# Reshaping a nanobody against a bacterial UPF0033 protein

The starting design is a 124-residue nanobody modelled against a bacterial UPF0033 domain-containing protein, where it sits across two helices and their neighbouring loops. All structures and binding effects described here are computed, not measured.

The target, possibly one domain of a larger protein: MTPDGTPDVTPDLELDCRGMLCPMPVIELARRIGDVGVGALVAVVTADPAARVDVPAWCRMRGQEYVGEDAAGDGQPRHLVRRSA

The starting nanobody: QVQLVESGGGLVQPGGSLRLSCVASGFTFSSLTHSKMGWFRQAPGKEREGLSLIYLDSSGLTSYSDSVKGRFTISRDNAKNTVYLQMNSLKPEDTAVYYCVAALLEGGEWIMYWGQGTQVTVSS

Predicted structure:
Amino acid sequence: MTPDGTPDVTPDLELDCRGMLCPMPVIELARRIGDVGVGALVAVVTADPAARVDVPAWCRMRGQEYVGEDAAGDGQPRHLVRRSA
Amino acid sequence: QVQLVESGGGLVQPGGSLRLSCVASGFTFSSLTHSKMGWFRQAPGKEREGLSLIYLDSSGLTSYSDSVKGRFTISRDNAKNTVYLQMNSLKPEDTAVYYCVAALLEGGEWIMYWGQGTQVTVSS
Repeated sequence: MTPDGTPDVTPDLELDCRGMLCPMPVIELARRIGDVGVGALVAVVTADPAARVDVPAWCRMRGQEYVGEDAAGDGQPRHLVRRSA
Repeated sequence: QVQLVESGGGLVQPGGSLRLSCVASGFTFSSLTHSKMGWFRQAPGKEREGLSLIYLDSSGLTSYSDSVKGRFTISRDNAKNTVYLQMNSLKPEDTAVYYCVAALLEGGEWIMYWGQGTQVTVSS
């Protein structure tokens, strides 16, 4: 995809976790995913490379769908999760 | 019971180095998939800031915040149940209480454990 500041997808909820280290972005994701309905897309913006490991692992443990990684409007890494349950 | 004990803090001149140690008890490092240890700090009047983490499984994956990347190095010694933070090129902005943390995966949730903190002061 295109990390040039033109996001390919618009999430229903975008969580700003810049400056957080894992597992803090995942704890925030867990806290906030109930704010959207099943089928909705939640984005977690964090530069922490550990999120590449932790977010998919959390999704497997909690029955959610890890969609992938793209970039936020400012170019920061963004992890996309679809609420499945 | 989980306990984390930090040591190695102190006063240092700008440009200097310190090595922090965190001895863990109540768990062992091996076979803790996705569990991790690391370091946070808190300067007066500011929120706690995550600095670095290291996974406790065989991957040994490490992560650093942009504010310390290139200056701080996290490592572990499984035989001693200890995690270290080597802090180089210290700046006055690094002055803070440094906390050892463990994020242990328990029942599908990460549970955070915190040490008591050790003061690091970088003064010109």

Numbering runs sequentially along each chain, with no antibody scheme.

From CDR3, the nanobody's Trp110 rests on the target's Pro23, Val26, Asp54, Trp58 and Met61. The binder's Phe40, Ala103 and Met112 gather around the target's Pro23 and Met24. Beside this largely nonpolar patch, the target's Asp54 forms a salt bridge with Lys36 in CDR1 and a hydrogen bond with Tyr55 in CDR2.

Each round applies replacements to the baseline, meaning the best design so far. Only improvements carry forward.

## 1. W110K

Lysine replaces the tryptophan that spans the target from Pro23 to Met61. The short version for W110K: likely worse binding. No reliable pose emerges, but a slim, charged chain is probably a poor cover for this nonpolar surface.

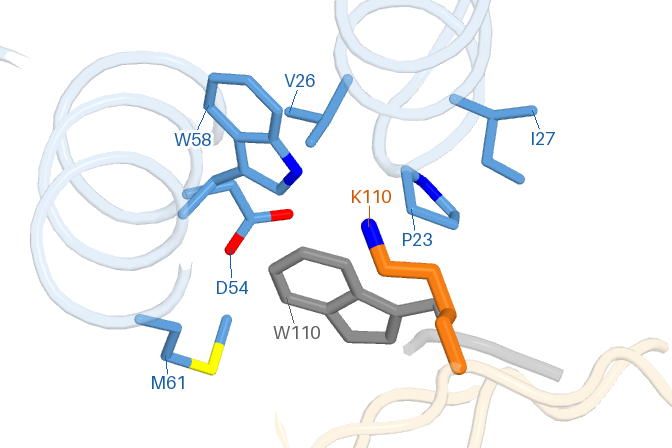
W110K overlaid on the earlier pose, with the old side chain gray, the new one orange, and target residues including Pro23 and Trp58 blue. Each close-up shows one of several predicted models, with close polar atoms joined by dashes; a bond that most other predictions lack is treated as absent in the text.

## 2. K36F

The binder's Lys36, which touches target Pro23 and pairs with Asp54, becomes phenylalanine. With K36F applied, binding to the target is presumably reduced. The placement is uncertain, though a purely hydrocarbon ring would deprive the acid of a polar partner.

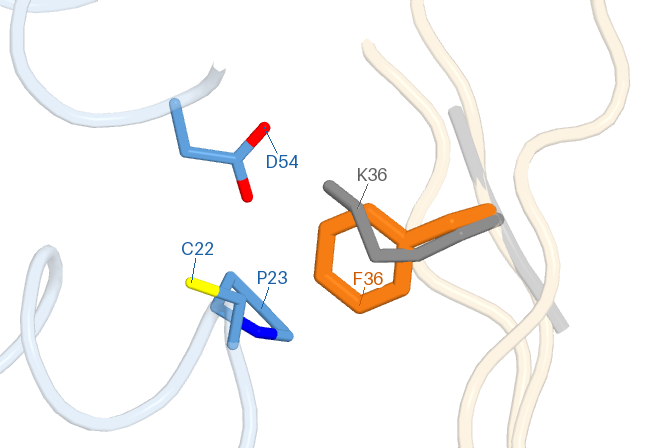
K36F overlaid on the earlier pose, near target Cys22, Pro23 and Asp54.

## 3. Y55R

Arginine replaces the binder's Tyr55, which lies against target Ala50 and hydrogen-bonds to Asp54. What Y55R produces is tighter predicted binding, and it joins the baseline.

Arg55 only grazes the target's Val53 and Asp54, and the binder's Leu53 loses its packing against target Leu21. These contacts don't explain the gain, although extra positive charge near the acid may help.

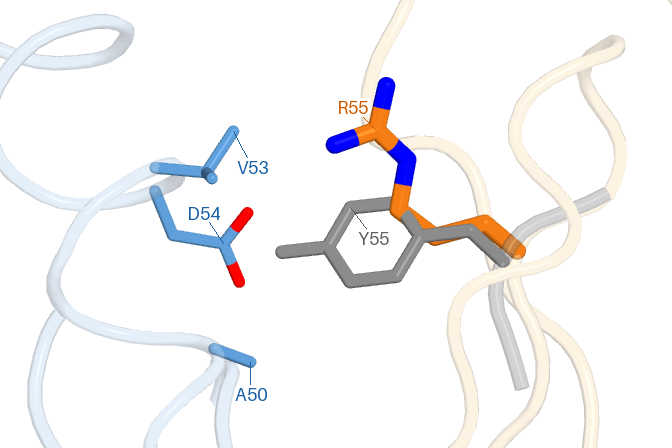
Y55R beside target Ala50, Val53 and Asp54.

## 4. A103Y

The small Ala103 in CDR3, nestled against target Pro23, becomes tyrosine. The short version for A103Y: likely much worse binding. The model finds no convincing arrangement, perhaps because a space suited to a methyl group cannot take a ring.

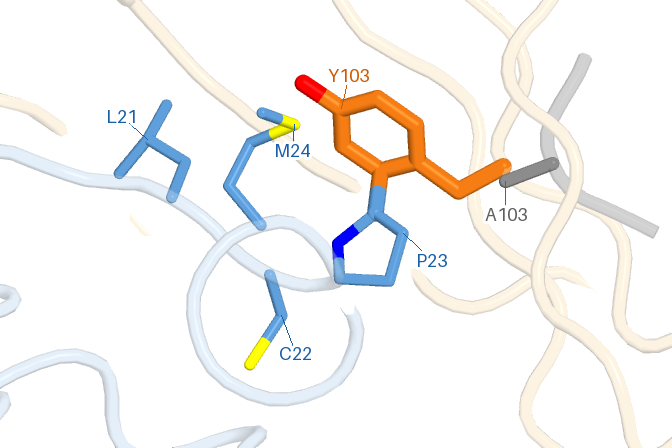
A103Y beside the target stretch from Leu21 to Met24.

## 5. K36H

Histidine takes over from the binder's Lys36, the salt-bridge partner of target Asp54. With K36H applied, binding is presumably maintained, so lysine stays.

His36 hydrogen-bonds to the target's Asp54 and Cys22 backbone while leaning on Cys22 and Pro23. The binder's Arg55 also gains a salt bridge to Asp54. Together, these may offset the lost lysine charge.

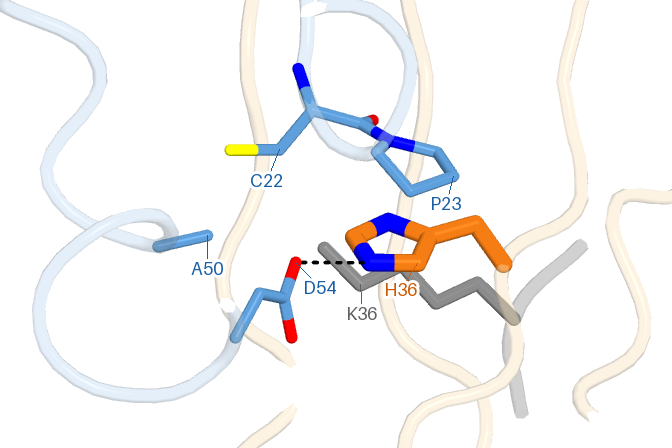
K36H among target Cys22, Pro23, Ala50 and Asp54.

## 6. K36Q

The same lysine, still paired with target Asp54, now becomes glutamine. What K36Q produces is weaker predicted binding, with no dependable pose. Glutamine has neither lysine's charge nor histidine's ring, which suggests that polarity alone is not enough here.

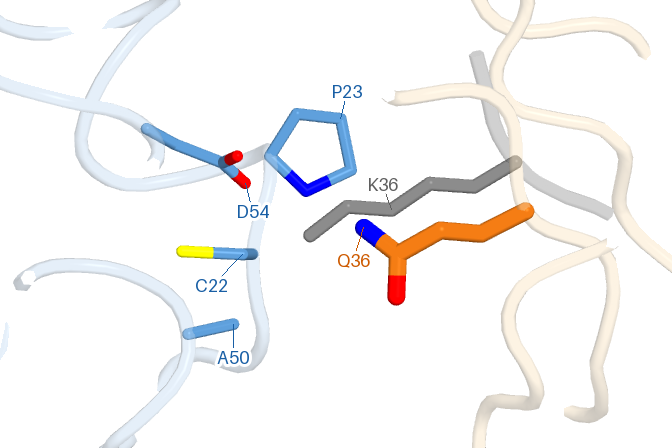
K36Q with target Cys22, Pro23, Ala50 and Asp54.

## 7. H34W + K36W + G108I + W110L

In the baseline, the binder's His34 touches target Ala57, Lys36 pairs with Asp54, the Gly108 backbone bonds to Trp58, and Trp110 covers the Pro23 patch. The short version for replacing all four: likely much worse binding. The pose is unresolved. Crowding is plausible, but no single replacement can be blamed.

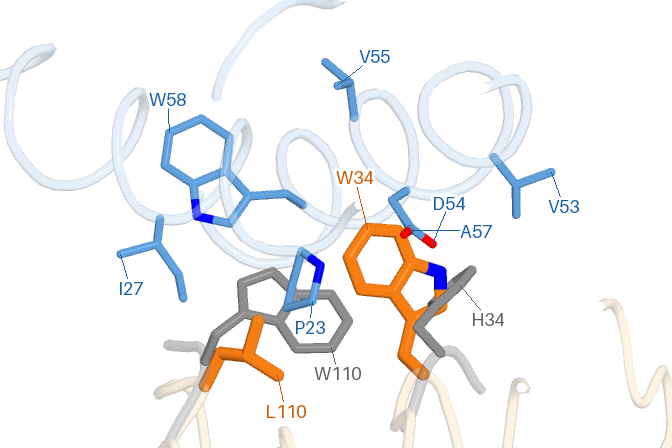
H34W and W110L overlaid on the earlier pose, near target Pro23, Asp54, Ala57 and Trp58.

## 8. H34Y

Tyrosine replaces the binder's His34, which rests on target Ala57. With H34Y applied, binding is presumably much enhanced, and this becomes the baseline.

Tyr34 keeps that contact, extends onto the target's Val53 and hydrogen-bonds to its Arg60. The longer aromatic side chain seems well suited to lying along successive turns of this helix.

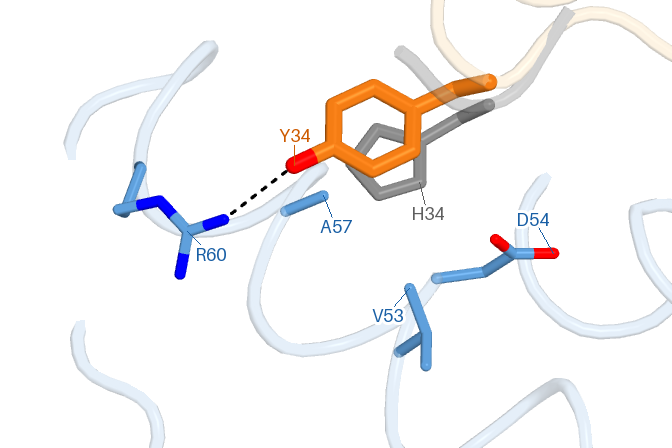
H34Y beside target Val53, Asp54, Ala57 and Arg60.

## 9. Y34V

The new Tyr34, in contact with target Val53, Ala57 and Arg60, becomes valine. What Y34V produces is far weaker predicted binding. There is no trustworthy pose, but a short, branched side chain probably cannot span the same stretch of helix.

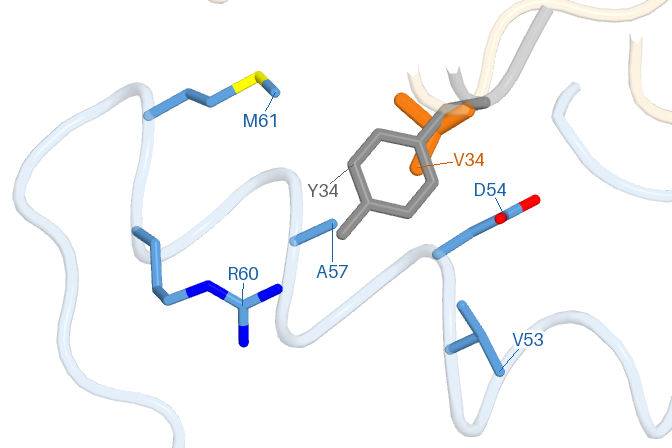
Y34V near target Val53, Ala57, Arg60 and Met61.

## 10. W110Y

Tyrosine replaces the binder's Trp110, now touching target Pro23, Val26, Ile27, Asp54 and Trp58. The short version for W110Y: likely worse binding.

Tyr110 holds the first three but gives up Asp54 and Trp58, and the binder's Lys36 loses a hydrogen bond to the target's Cys22 backbone. New contacts from the binder's Tyr34 and Gly108 apparently don't make up for the smaller ring.

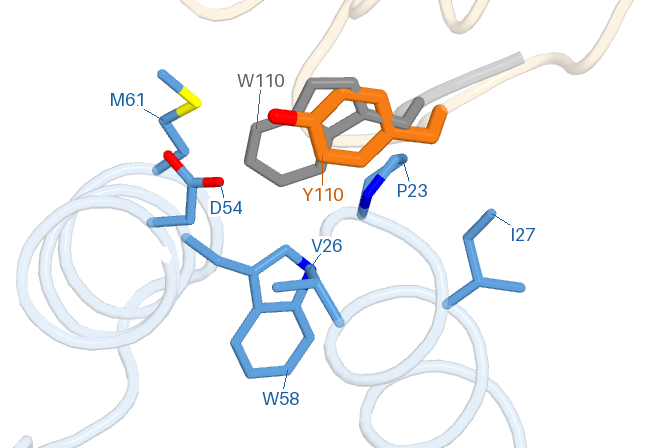
W110Y with target Pro23, Val26, Ile27, Asp54 and Trp58.

## 11. Y34H + K36Q + L105F + E106I

The binder's Tyr34 lies along the target helix, Lys36 links target Cys22 and Asp54, Leu105 touches target Met61, and Glu106 has no steady partner. With all four replaced, binding is presumably much reduced.

His34 bonds to target Asp54 but misses Val53 and Arg60, and Gln36 forms no salt bridge. Phe105 still meets Met61, while Ile106 stays unengaged. Rounds 6 and 8 make the CDR1 replacements the likeliest causes.

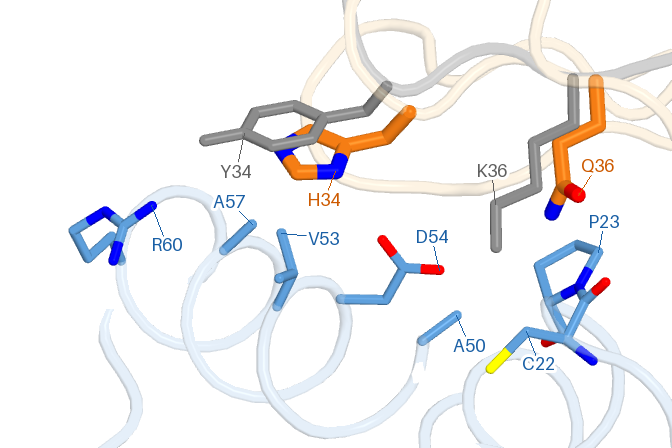
Y34H and K36Q near target Cys22, Asp54, Ala57 and Arg60.

## 12. E109D

The binder's Glu109, without a lasting target contact in this baseline, shortens to aspartate. What E109D produces is essentially unaltered predicted binding, so it is not kept. Asp109 gains a hydrogen bond to target Trp58 and a salt bridge to Arg62, but competition from water may leave these worth little.

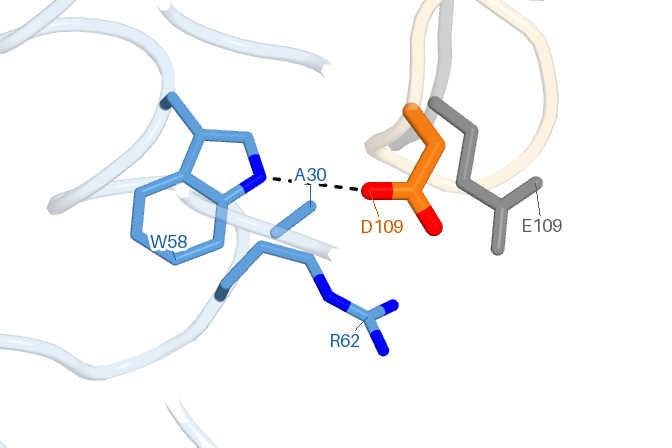
E109D with target Ala30, Trp58 and Arg62.

## 13. G107S

Serine replaces the binder's Gly107, whose backbone hydrogen-bonds to target Arg62. The short version for G107S: likely no change, and glycine stays. Ser107 merely brushes Arg62, suggesting that the bond contributes little.

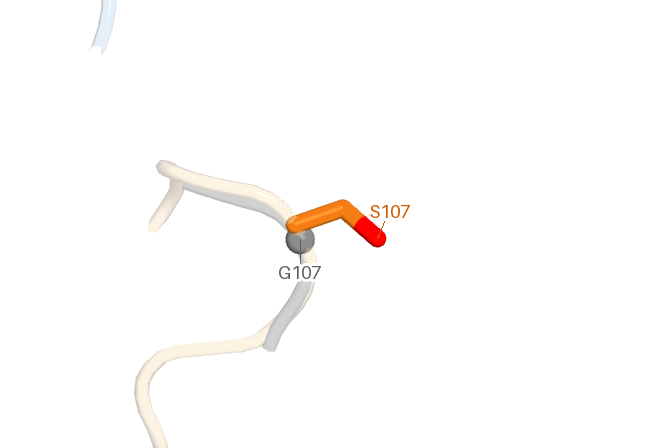
G107S, with no target residue near enough to draw.

## 14. K36Y + R55Y + L61I + W110Y

The binder's Lys36 engages target Cys22 and Asp54, Arg55 skims target Val53 and Asp54, Leu61 has no steady contact, and Trp110 covers the Pro23 patch. With these replacements applied, binding is presumably much reduced. No pose is convincing. The set undoes round 3's gain and repeats round 10's replacement, and both may contribute.

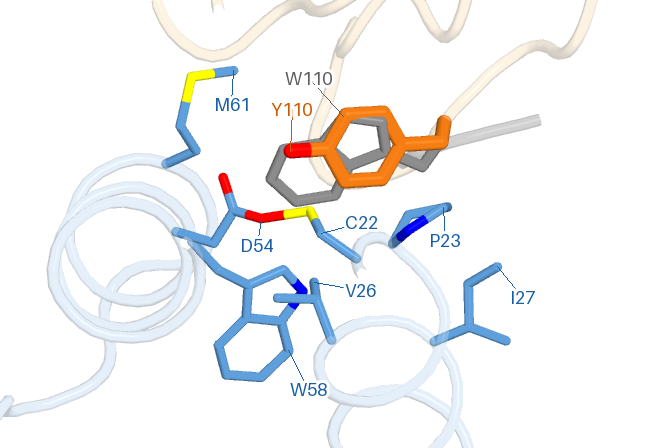
W110Y from this set, near target Pro23, Val26, Ile27 and Trp58.

## 15. K36H

Histidine again replaces the lysine linking target Cys22 and Asp54, this time with Tyr34 in the binder. What K36H produces here is weaker predicted binding.

His36 makes the same contacts as in round 5, and the binder's Arg55 again pairs with Asp54. The difference may lie in the baseline: lysine now already bonds to the Cys22 backbone, leaving histidine less to add.

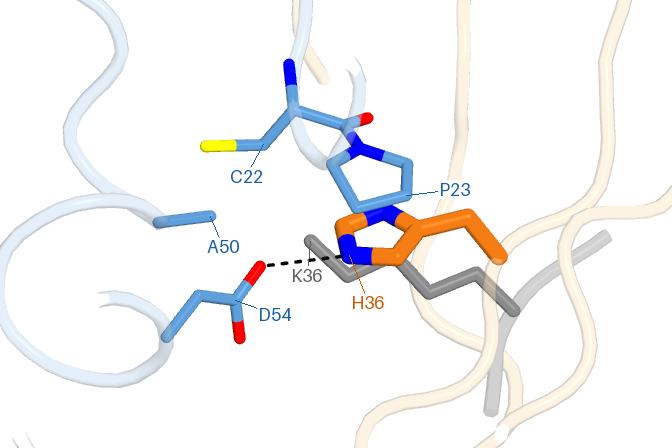
K36H near target Cys22, Pro23, Ala50 and Asp54.

## 16. Y34M + L53H + G108L + W110S

The binder's Tyr34 and Trp110 contact the target helices broadly, while its Leu53 and Gly108 sit lightly near target Cys22 and Trp58, respectively. The short version for this set: likely much worse binding. The geometry is unclear, though losing both aromatic rings is a reasonable explanation.

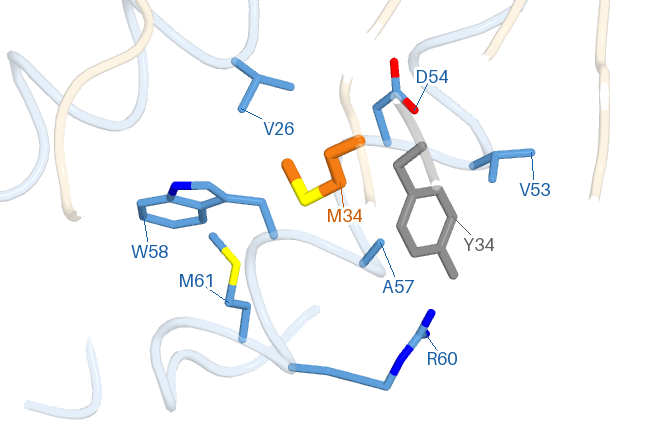
Y34M near target Val53, Ala57, Arg60 and Met61.

## 17. R55I + L105F + G107L + G108D

The binder's Arg55 sits near target Asp54, Leu105 touches target Met61, Gly107 bonds to Arg62, and Gly108 grazes the same helix. With all four replaced, binding is presumably much reduced. No clear pose results. Lost positive charge or a less flexible CDR3 could be responsible.

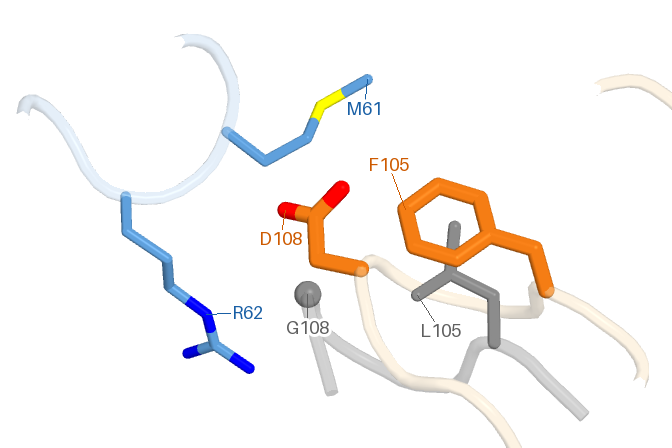
G108D and L105F beside target Met61 and Arg62.

## 18. K36Y + M37V + L61I + W110Y

The binder's Lys36 holds target Cys22 and Asp54, and Trp110 covers the Pro23 patch. Its Met37 and Leu61 make no steady target contact. What this set produces is tighter predicted binding, and all four replacements enter the baseline.

Tyr36 presses against target Cys22, Pro23 and Asp54 and hydrogen-bonds to the acid. Ile61 meets target Pro49 and Ala50, Tyr110 covers Pro23, Val26 and Ile27, and Val37 stays off the interface. The binder's Arg55 gains contact with target Val53 and a bond to the Ala50 backbone.

Round 14's variant differs only in having Met37 and Tyr55. Val37, Arg55 or both therefore account for the contrast, but no one replacement can claim this gain.

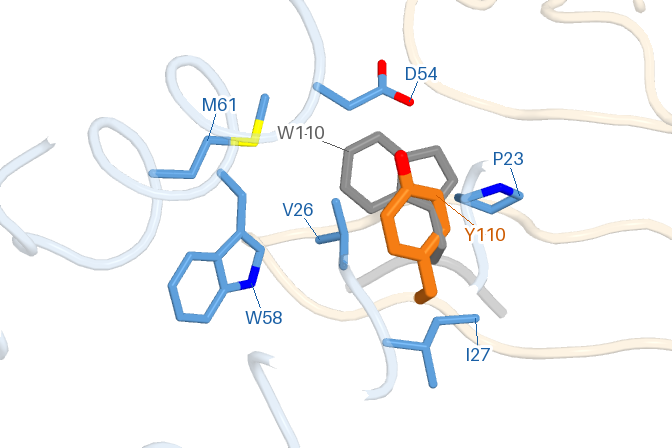
W110Y from this set, beside target Pro23, Val26, Ile27 and Trp58.

## 19. Y36L

Leucine replaces the binder's Tyr36, which lies on target Cys22 and Pro23 and bonds to Asp54. The short version for Y36L: likely much worse binding. The pose is uncertain, but leucine, like phenylalanine earlier, offers the acid no hydrogen bond, which may explain the loss.

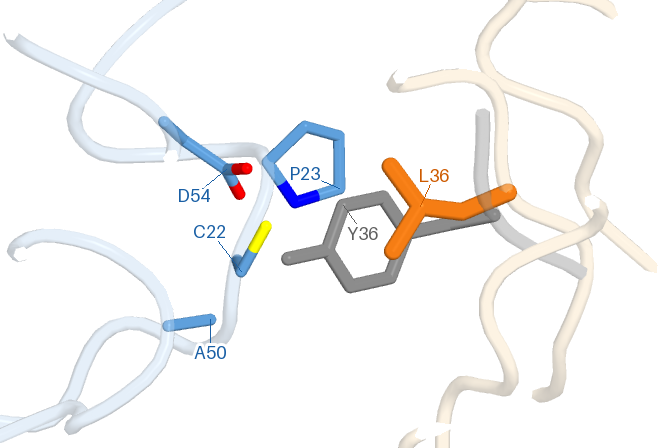
Y36L among target Cys22, Pro23, Ala50 and Asp54.

## What this target wants

The best design comes from round 18 and carries H34Y + K36Y + M37V + Y55R + L61I + W110Y. Its interface is modelled with confidence, and its predicted binding is far better than at the start.

Its sequence: QVQLVESGGGLVQPGGSLRLSCVASGFTFSSLTYSYVGWFRQAPGKEREGLSLIRLDSSGITSYSDSVKGRFTISRDNAKNTVYLQMNSLKPEDTAVYYCVAALLEGGEYIMYWGQGTQVTVSS

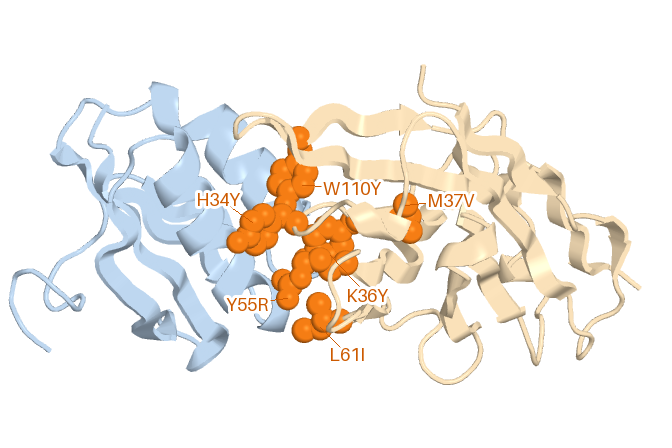
The final complex, with the target pale blue, the binder pale orange and side chains changed from the start as orange spheres.

The predictions favor tyrosine at binder position 34, the clearest single gain. It ends up along the target's Val53, Ala57 and Met61 without its earlier Arg60 bond, so packing may be its main contribution.

They also favor partners for the target's Asp54: arginine at binder position 55, and at 36 a hydrogen-bond donor with a charge or a ring. Lysine serves there, as does tyrosine in the final combination, while histidine depends on context.

Over the target's Pro23, Val26 and Ile27, they favor an aromatic at binder position 110, with tryptophan ahead of tyrosine when compared alone. The binder's small Ala103 sits on Pro23, its Phe40 and Met112 cover Met24, and its Ile61 extends the nonpolar contact to Pro49 and Ala50.

On the binder, the predictions argue against lysine at 110, a bulky ring at 103, valine at 34, and glutamine or purely nonpolar side chains at 36. Adjusting polar contacts near the target's Arg62 appears to make little difference.